# Reading a nanobody interface against an IrrE-like domain

The most distinctive residue at this site is a histidine, the second one in an HExxH motif, the pattern best known from zinc-dependent proteases. It belongs to an IrrE N-terminal-like domain-containing protein from Erysipelotrichaceae, and the binder facing it is a nanobody. Structures and binding effects alike were judged in silico, from a model's view of the interface; nothing here was measured. Numbering simply counts along each chain, not by an antibody scheme.

Target sequence: MRIPNKVIINAVPYKVNVRCDLRMGPDYASEIFEADQEINIRDYSGKDTMKVSFLHECIHGMLYSLGYVKHDEKMIDGLAHQLYAFIKDNPEIFKGETKK

Starting nanobody: EVQLVESGGGLVEAGGSLRLSCVASGLLSSTSVLAWFRQVPGQEREFVSHIRWGSGSTYYADSVKGRFTISRDNAKNAMYLQMNELKPDDTAVYYCAAGWSSERGGFSYSQIAFWGQGTQVTVSS

The predicted pose of the binder on its target:
């Protein structure tokens, strides 16, 4: 799995920036601003941490797009880790199909 | 739903002070984060400061550090921005913003989903 420079969440495109200076300050590994359609990932985290952080923020974007106001952060973080592992363990599910 | 209403903007001379207020209606919790952003026409919103609702920990953009102080009143569901030593460059529409922040394994994550309507601050020279 690679972190893209854009992701589409429920038809809404988000810009994805891998950068050293997050807008909310140096304590954050990632941040999402749904109204601005912006996701930022800290570039000096470990590679797997960056990918989990990206998925963490994508889950926030998905819940936001569905109208959920309050997000259970423990559940979202747990889902981000499990989804990352699921993708790594099951790559064939996510490969393109060749059909005739 | 979280609704945010800013107040306290106005016209002030350089070197003066203003205090902005943001009242949140809706659910704030220990994982909530409230922030101030500002915007000059034709520019993107610029981060100013934030406060984590539970811990009370704060962070400031370098451009305002030492001049601005963010605070909260849990009983009133309100946060404040005390702006001292104001400069013409501080002229902007100031927005209250809210979302959630969490921590896992020494890392923090933030989400900002809600925005107020903005209050104008004008600093004359």
């Amino acid at each position: 799995m690679r972190i893209p420079n854009k992701v589409i969440i429920n038809a809404v495109p988000y810009k994805v920036n891998v950068r050293c200076d997050l807008r909310m300050g140096p304590d954050y590994a990632s941040e999402i601003f749904e109204a601005d359609q912006e996701i930022n990932i800290r570039d000096y985290s470990g590679k797997d941490t960056m990918k989990v952080s990206f998925l963490h923020e994508c889950i926030h974007g998905m819940l936001y797009s569905l109208g959920y106001v309050k997000h259970d952060e423990k559940m979202i973080d747990g889902l981000a880790h499990q989804l990352y592992a699921f993708i790594k363990d099951n790559p064939e599910i996510f490969k393109g199909e060749t059909k005739k | 739903e979280v609704q945010l209403v800013e107040s306290g903007g106005g016209l002030v001379e350089a070197g003066g002070s203003l205090r902005l207020s943001c009242v949140a209606s809706g659910l704030l919790s220990s994982t909530s984060v409230l922030a101030w952003f500002r915007q000059v026409p034709g520019q993107e919103r610029e981060f100013v400061s934030h406060i984590r609702w539970g811990s009370g920990s704060t962070y400031y953009a370098d451009s305002v550090k030492g001049r601005f102080t963010i605070s909260r009143d849990n009983a009133k569901n309100a946060m404040y921005l005390q702006m001292n030593e104001l400069k013409p460059d501080d002229t902007a529409v100031y927005y209250c913003a809210a979302g959630w922040s969490s921590e896992r394994g020494g890392f923090s994550y933030s989400q900002i989903a809600f925005w107020g309507q903005g209050t104008q601050v004008t600093v004359s020279s």

That histidine is the target's His60. Around it lie a loop (Arg23 to Ala29), a strand (Ser30 to Phe33) and helices carrying acidic residues such as Asp77. In the starting model, the binder's CDR3 ran alongside the strand, pairing backbone to backbone with Ile32 and Glu34, while its CDR2 covered the loop at Met24 and Tyr28. Each round below mutated the parent sequence, meaning the best design so far.

## CDR3 aromatics and the Met24 loop

Round 1 combined F107W, Q111E and F114Y, all in CDR3. The binder's Phe107 had sat against the target's Ala29, Arg42 and Thr49, Gln111 had hydrogen-bonded to Glu34 and His71, and Phe114 had rested on Val69. The trio was strongly disfavored by the calculation, and the parent sequence stayed. The model could not place the new side chains reliably, so there are no contacts to read. One possible factor is Glu111, which would put a negative charge near the target's Glu34, but the three mutations were not separated.

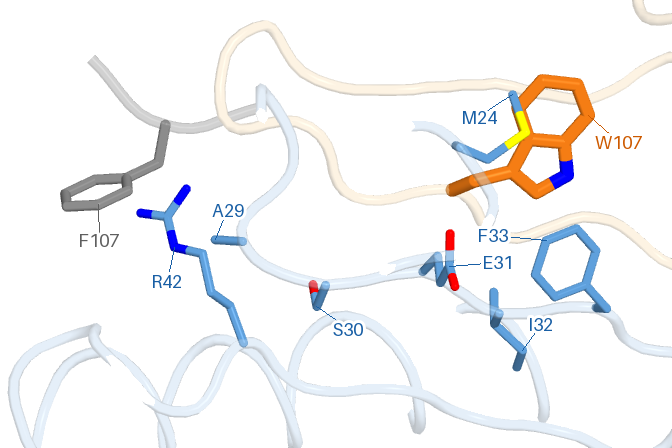
Close-up of F107W laid onto the earlier design's pose, with the old side chain in gray, the new one in orange and target residues including Ala29, Phe33 and Arg42 in blue. In every panel, a dashed line is a polar contact in that particular model; only those that persist from model to model count as bonds in the text.

Round 2 tried S29Q in CDR1, H50L in CDR2 and F107E in CDR3. Ser29 had only grazed the target's Lys70; His50 had lain on Met24 and Tyr28, with a hydrogen bond to Tyr28; Phe107 had the contacts described above. The calculation was neutral, so the parent sequence was kept. Gln29 now rested on Lys70 and Glu107 formed a salt bridge with Arg42, but Leu50 gave up the hydrogen bond to Tyr28, and the binder's Arg104 lost its own to His81. Those gains and losses may have offset one another.

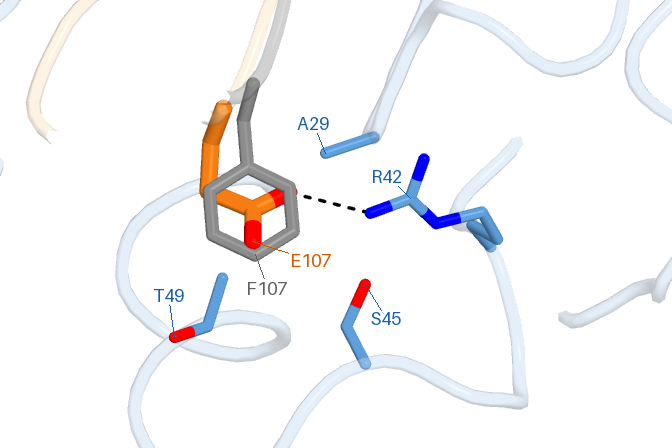
Close-up of F107E, with the target's Ala29, Arg42, Ser45 and Thr49 drawn.

Round 3 joined S29T, R52T and Y109F. The binder's Arg52, in CDR2, had hydrogen-bonded to the target's Tyr28, and Tyr109, in CDR3, had nestled among Ala29, Ser53 and His56. This set was disfavored by the calculation and dropped. The model gave no dependable placement for the new residues. Threonine is shorter than arginine and uncharged, so a lost grip on Tyr28 is a plausible cause, though not an isolated one.

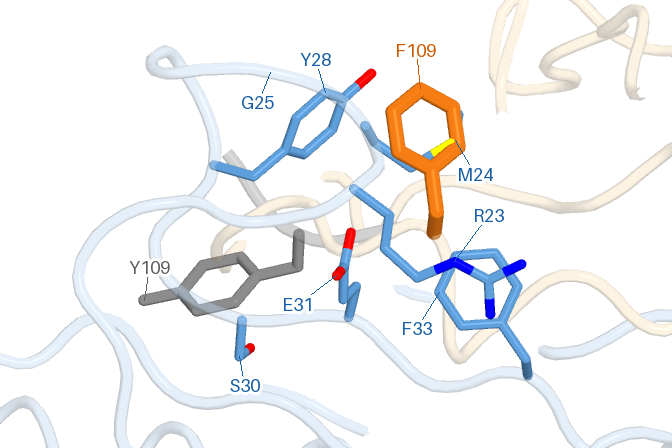
Close-up of Y109F laid onto the earlier design's pose, with target residues including Met24, Tyr28, Glu31 and Phe33 drawn.

Round 4 made a single change, Y59N, in CDR2. Tyr59 had spread over the target's Met24, Gly25 and Pro26. The calculation disfavored the swap, leaving the parent sequence unchanged. Again the new side chain had no trustworthy position, but asparagine is small and polar, and probably a poor replacement for an aromatic ring on this largely nonpolar patch.

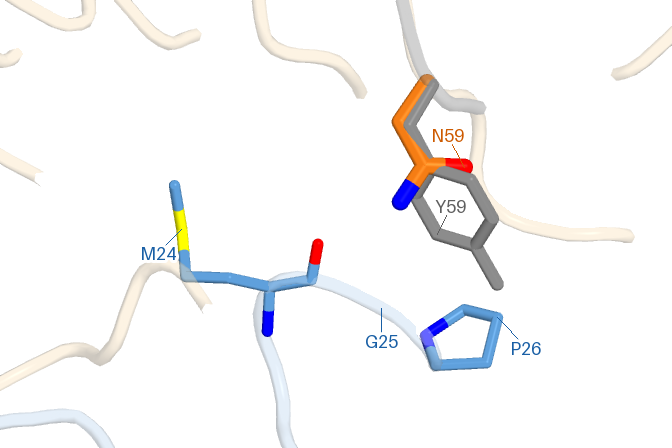
Close-up of Y59N laid onto the earlier design's pose, with the target's Met24, Gly25 and Pro26 drawn.

## CDR3 along the strand and helices

Round 5 was S110V. The binder's Ser110 touched the target's Tyr28 and was held by backbone hydrogen bonds to Ser30 and Ile32. The mutation was favored by the calculation and became part of the parent sequence. Val110 kept the backbone pairing and reached Met24 and Glu31 as well as Tyr28. The likely benefit is extra nonpolar surface, especially against Met24.

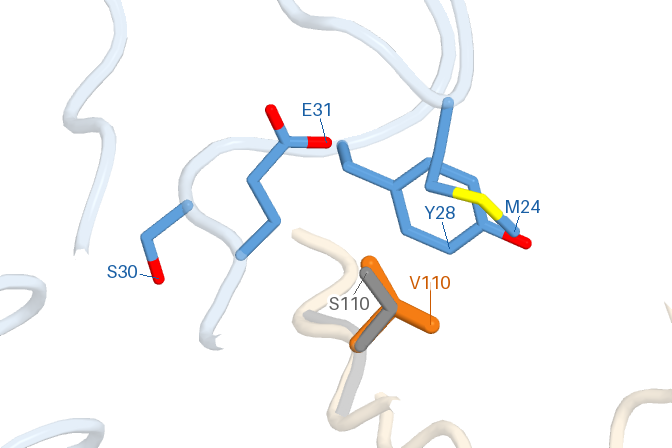
Close-up of S110V, with the target's Met24, Tyr28, Ser30 and Glu31 drawn.

Round 6 changed the neighboring residue, Q111R. In the updated parent, Gln111 lay against the target's Ile32, Glu34 and His60, with hydrogen bonds to Glu34 and His60. This mutation, too, was favored, and it was carried forward. Arg111 formed a salt bridge with Glu34, and its side chain hydrogen-bonded to His71 and to the backbone of Val69. A positive charge beside an acidic residue is the simplest explanation; the loss of contact between the binder's Ala113 and Tyr64 did not outweigh it.

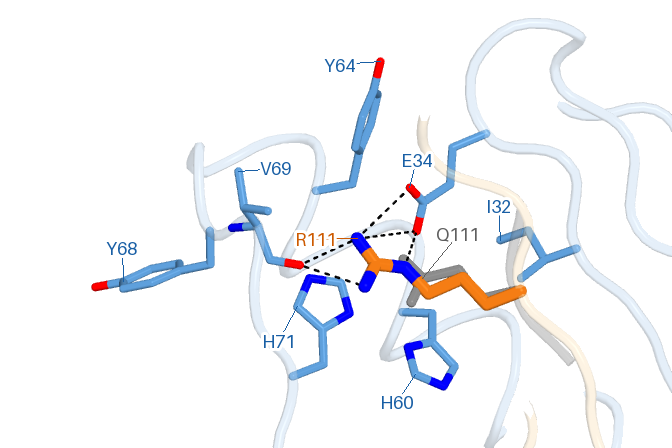
Close-up of Q111R, with target residues including Glu34, His60, Val69 and His71 drawn.

Round 7 brought R104S, F107R and Y109F together. Arg104 had leaned on the target's Lys74 and Asp77, Phe107 on Ala29 and Thr49, and Tyr109 on Ser53 and His56. The calculation favored the combination, and all three mutations joined the parent sequence. Ser104 hydrogen-bonded to Asp77, Arg107 formed a salt bridge with that same aspartate and hydrogen bonds to Ser53 and His81, and Phe109 touched Ala29, His56 and Asp77. In effect, the positive charge near Asp77 moved from position 104 to 107. That may have helped, but the round cannot say which mutation mattered most.

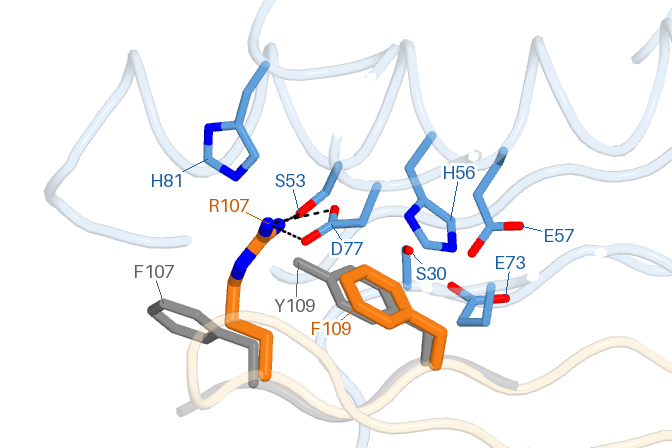
Close-up of Y109F and F107R, with target residues including Ser53, His56, Asp77 and His81 drawn.

## CDR1, CDR2 and the Asp77 helix

Round 8 tested T31S in CDR1, where the threonine had no steady contact with the target. The calculation was indifferent, and the parent sequence stood. Ser31 made no steady contact either, which fits the result. The model did lose the hydrogen bond between the binder's His50 and the target's Tyr28, apparently at little cost.

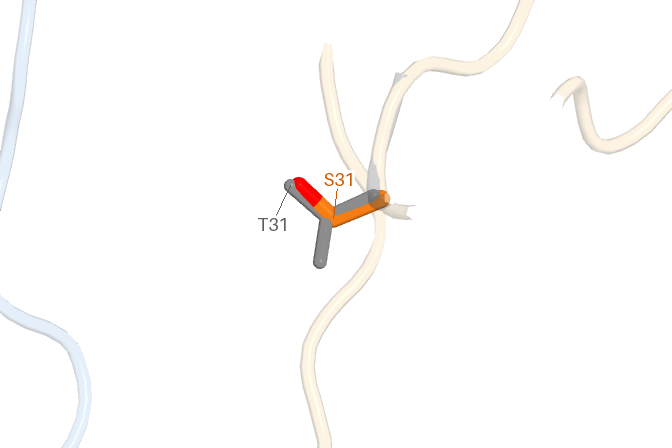
Close-up of T31S, where no target residue is close enough to be drawn.

Round 9 set A35L, H50I and R107Y together. The binder's Ala35, in CDR1, came only just within reach of the target's Met24. His50 hydrogen-bonded to Tyr28 and to the backbone of Met24, and Arg107 held Asp77, Ser53 and His81. The calculation strongly disfavored the trio, so none was kept. No reliable arrangement emerged for the new side chains. Tyrosine cannot replace arginine's charge beside Asp77, which may be part of the story.

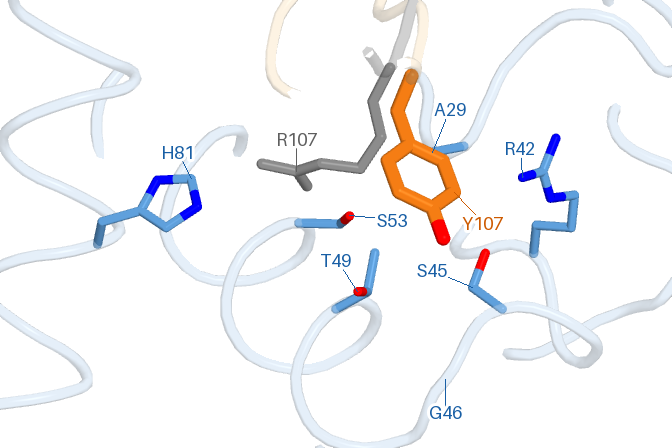
Close-up of R107Y, with target residues including Ala29, Thr49, Ser53 and His81 drawn.

Round 10 was F109W, one aromatic for a larger one. Phe109 was touching the target's Ala29, His56 and Asp77. The swap was strongly disfavored by the calculation and set aside. Trp109 still met His56 and Asp77 but lost Ala29, while the binder's Arg107 lost its hydrogen bond to Ser53 and Ser104 its close contact with Asp77. The bulkier ring probably did not fit without disturbing its neighbors.

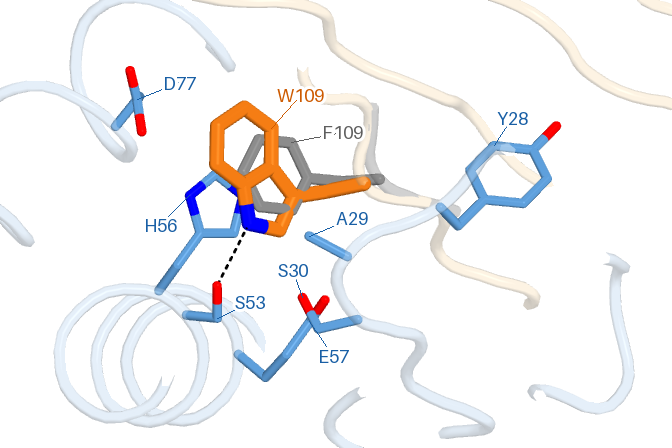
Close-up of F109W, with target residues including Ala29, Ser53, His56 and Asp77 drawn.

Round 11 placed a negative charge in CDR2 with S55D. Ser55 had no steady contact with the target. The calculation saw no real difference, and the parent sequence was retained. Asp55 found no steady partner, so the added charge probably had little to act on.

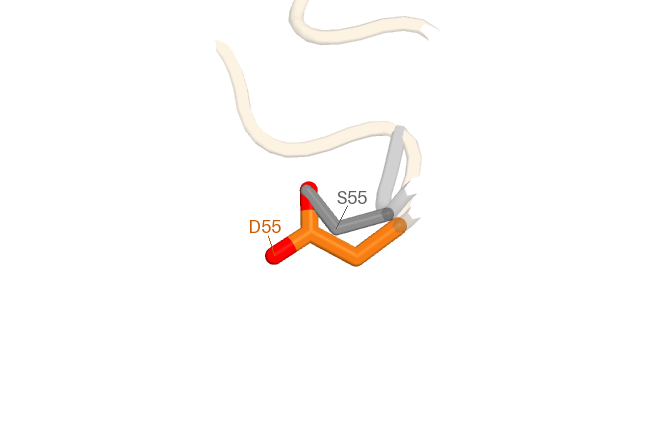
Close-up of S55D, where no target residue is close enough to be drawn.

Round 12 combined Y59F, S104R and R111Y. Tyr59 covered the target's Met24, Gly25 and Pro26, Ser104 hydrogen-bonded to Asp77, and Arg111 was paired with Glu34. Together they were strongly disfavored, and the parent sequence remained. Phe59 kept all its neighbors, and Arg104 formed a salt bridge with Asp77, but Arg107 lost its own salt bridge there. Tyr111 still touched Ile32, His60 and His71, without the salt bridge to Glu34. Losing that charge pairing is a likely contributor, though the mutations came as a set.

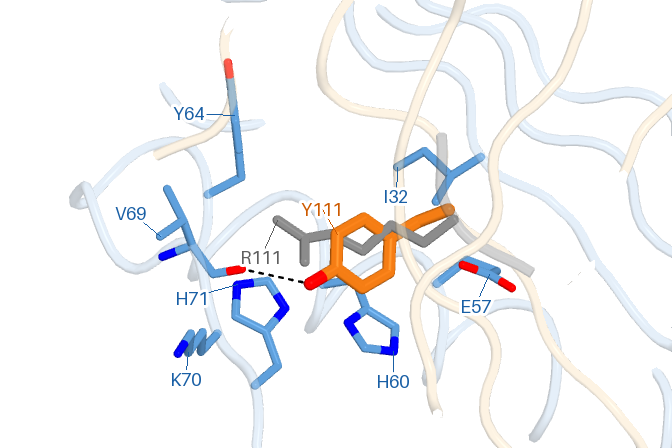
Close-up of R111Y, with target residues including Ile32, His60, Val69 and His71 drawn.

## Tyr28, Met24 and the surrounding pocket

Round 13 was S108I in CDR3. Ser108 lay on the target's Tyr28, with a backbone-to-backbone hydrogen bond to Ala29. The calculation rated the two versions about equal, so serine stayed. Ile108 preserved both interactions, and the binder's Arg52 gained a salt bridge with Asp27. Why that brought no predicted gain is not clear from the contacts.

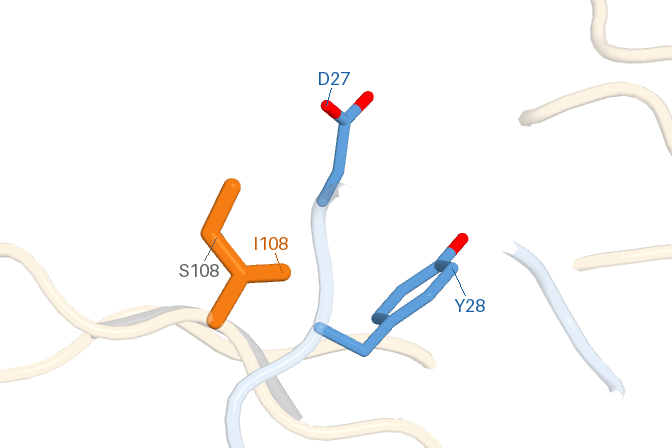
Close-up of S108I, with the target's Asp27 and Tyr28 drawn.

Round 14 put a large aromatic in CDR1, V33W. Val33 had made only marginal contact with the target's Met24. The mutation was strongly disfavored by the calculation and rejected. Trp33 made only a marginal contact of its own, with Tyr28, while the binder's His50 and Arg52 both lost their close contact with that tyrosine. Its bulk probably pushed better-placed residues aside.

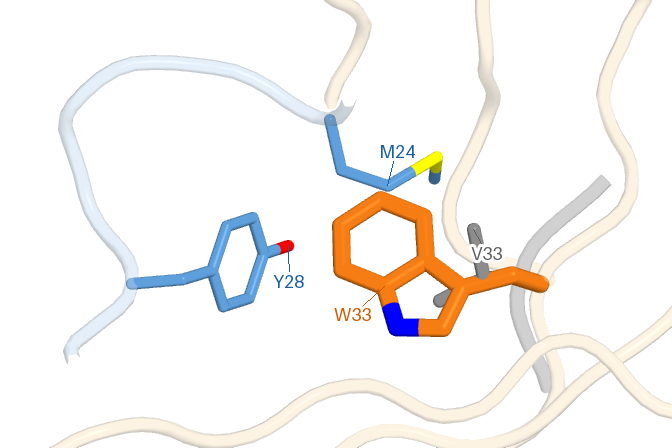
Close-up of V33W, with the target's Met24 and Tyr28 drawn.

Round 15 returned to position 108 with S108V, starting from the same serine contacts with Tyr28 and Ala29. Once more the calculation was neutral, and the parent sequence did not change. Val108 kept those contacts, and the binder's Glu1 came to rest on Val69. Since the backbone bond survived, the side chain here seems to matter little.

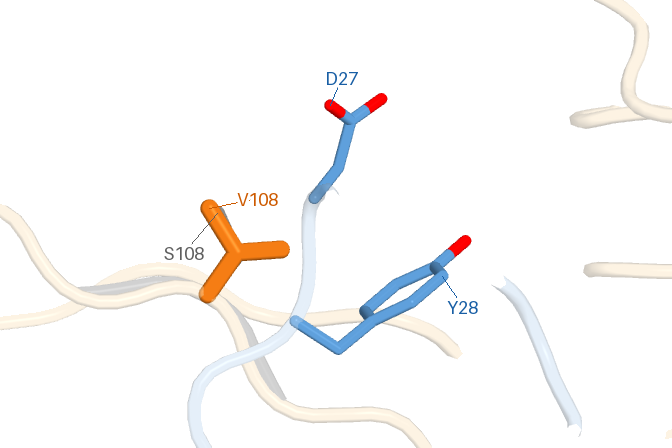
Close-up of S108V, with the target's Asp27 and Tyr28 drawn.

Round 16 tested A35L alone, at the CDR1 alanine on the fringe of Met24. It was strongly disfavored by the calculation and not adopted. Leu35 did gain firmer contact with Met24, but the binder's Phe37 and Phe47 lost theirs, and His50 lost its hydrogen bond to Tyr28. The extra bulk probably displaced them. This mutation alone could account for much of round 9's poor result.

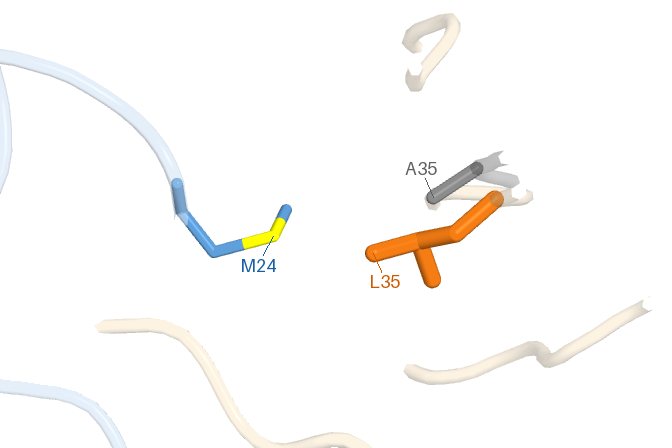
Close-up of A35L, with the target's Met24 drawn.

Round 17 isolated Y59F, removing only the hydroxyl from the ring over Met24, Gly25 and Pro26. The calculation found nothing to separate the two, and tyrosine was retained. Phe59 made the same three contacts, which suggests that the ring matters here more than the hydroxyl.

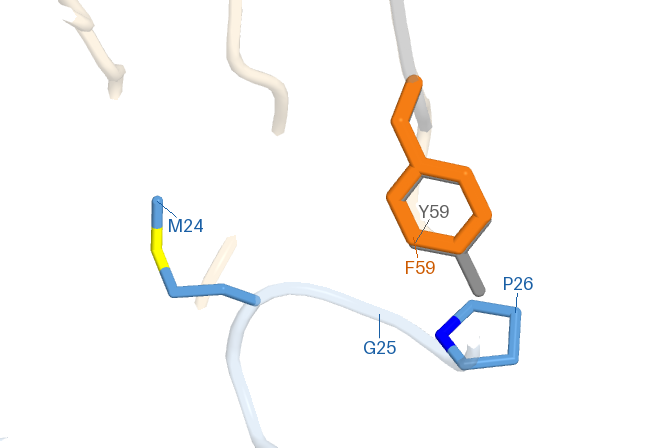
Close-up of Y59F, with the target's Met24, Gly25 and Pro26 drawn.

Round 18 was I112G in CDR3. Ile112 touched the target's Met24 and Phe33 and paired through its backbone with Ile32 and Glu34. The change was strongly disfavored by the calculation and discarded. Gly112 kept only the backbone bond to Ile32, and the binder's Arg45 lost its links to Arg23 and Asp36. With no side chain to offer, glycine could not fill the nonpolar space between Met24 and Phe33.

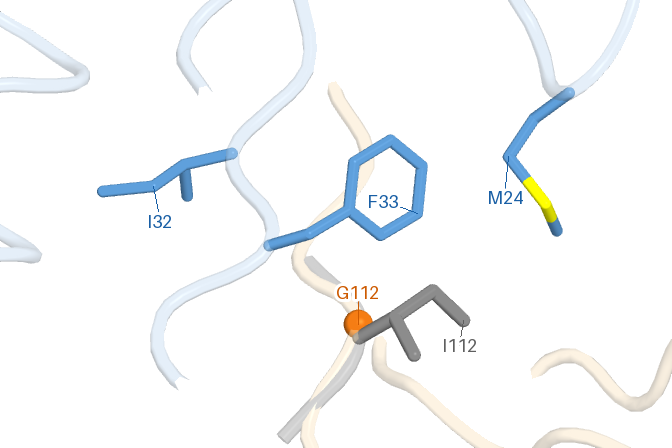
Close-up of I112G, with the target's Met24, Ile32 and Phe33 drawn.

Round 19 tried S104N, where the serine was hydrogen-bonded to the target's Asp77. The calculation was neutral, and serine stayed. Asn104 kept the hydrogen bond, as might be expected of another small polar residue, although the binder's His50 lost its bond to Tyr28 and Phe109 its contact with Ala29.

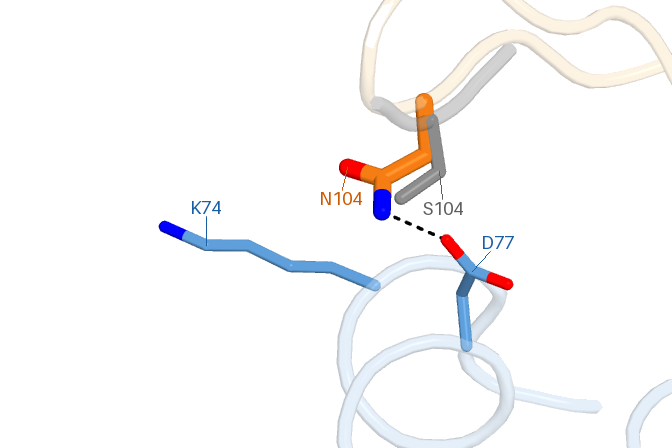
Close-up of S104N, with the target's Lys74 and Asp77 drawn.

The best design overall was therefore the one from round 7, carrying R104S, F107R, Y109F, S110V and Q111R. It was strongly favored over the start by the calculation, with a confidently modelled interface. Whether it binds in reality is unknown.

Final nanobody: EVQLVESGGGLVEAGGSLRLSCVASGLLSSTSVLAWFRQVPGQEREFVSHIRWGSGSTYYADSVKGRFTISRDNAKNAMYLQMNELKPDDTAVYYCAAGWSSESGGRSFVRIAFWGQGTQVTVSS

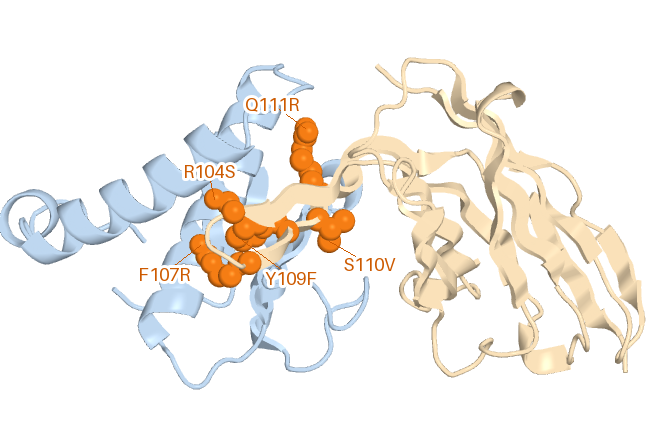
The whole final complex, with the target in pale blue, the binder in pale orange and the side chains that differ from the start as orange spheres.

## What this target wants from a binder

The predictions favor a CDR3 that pairs with the target's strand through its backbone and uses its side chains for two jobs. The first is nonpolar cover. Valine at 110 and isoleucine at 112 suit the surface around Met24, Tyr28 and Phe33, and glycine at 112 is one to avoid. An aromatic ring at 59 suits Met24, Gly25 and Pro26; tyrosine and phenylalanine scored alike, while asparagine did worse.

The second is positive charge facing the target's acids. Arginine at 111, beside Glu34, has the clearest support because it was tested alone. Arginine at 107, beside Asp77, looks promising but arrived with two other mutations. Serine or asparagine at 104 appears to sit comfortably next to it.

Size needs restraint. Tryptophan at 109 or 33 and leucine at 35 were all poorly predicted on their own, so phenylalanine, valine and alanine are the safer choices there. Phenylalanine against tyrosine at 109 remains unsettled, since that change came once in a disfavored set and once in a favored one.

Positions 31, 55 and 108 tolerated the changes tried, which leaves them open for other design goals. The hydrogen bond from His50 to Tyr28 disappeared in some neutral variants, so it does not look decisive by itself. The broader lesson is that a new contact counts for little if it costs the neighbors theirs.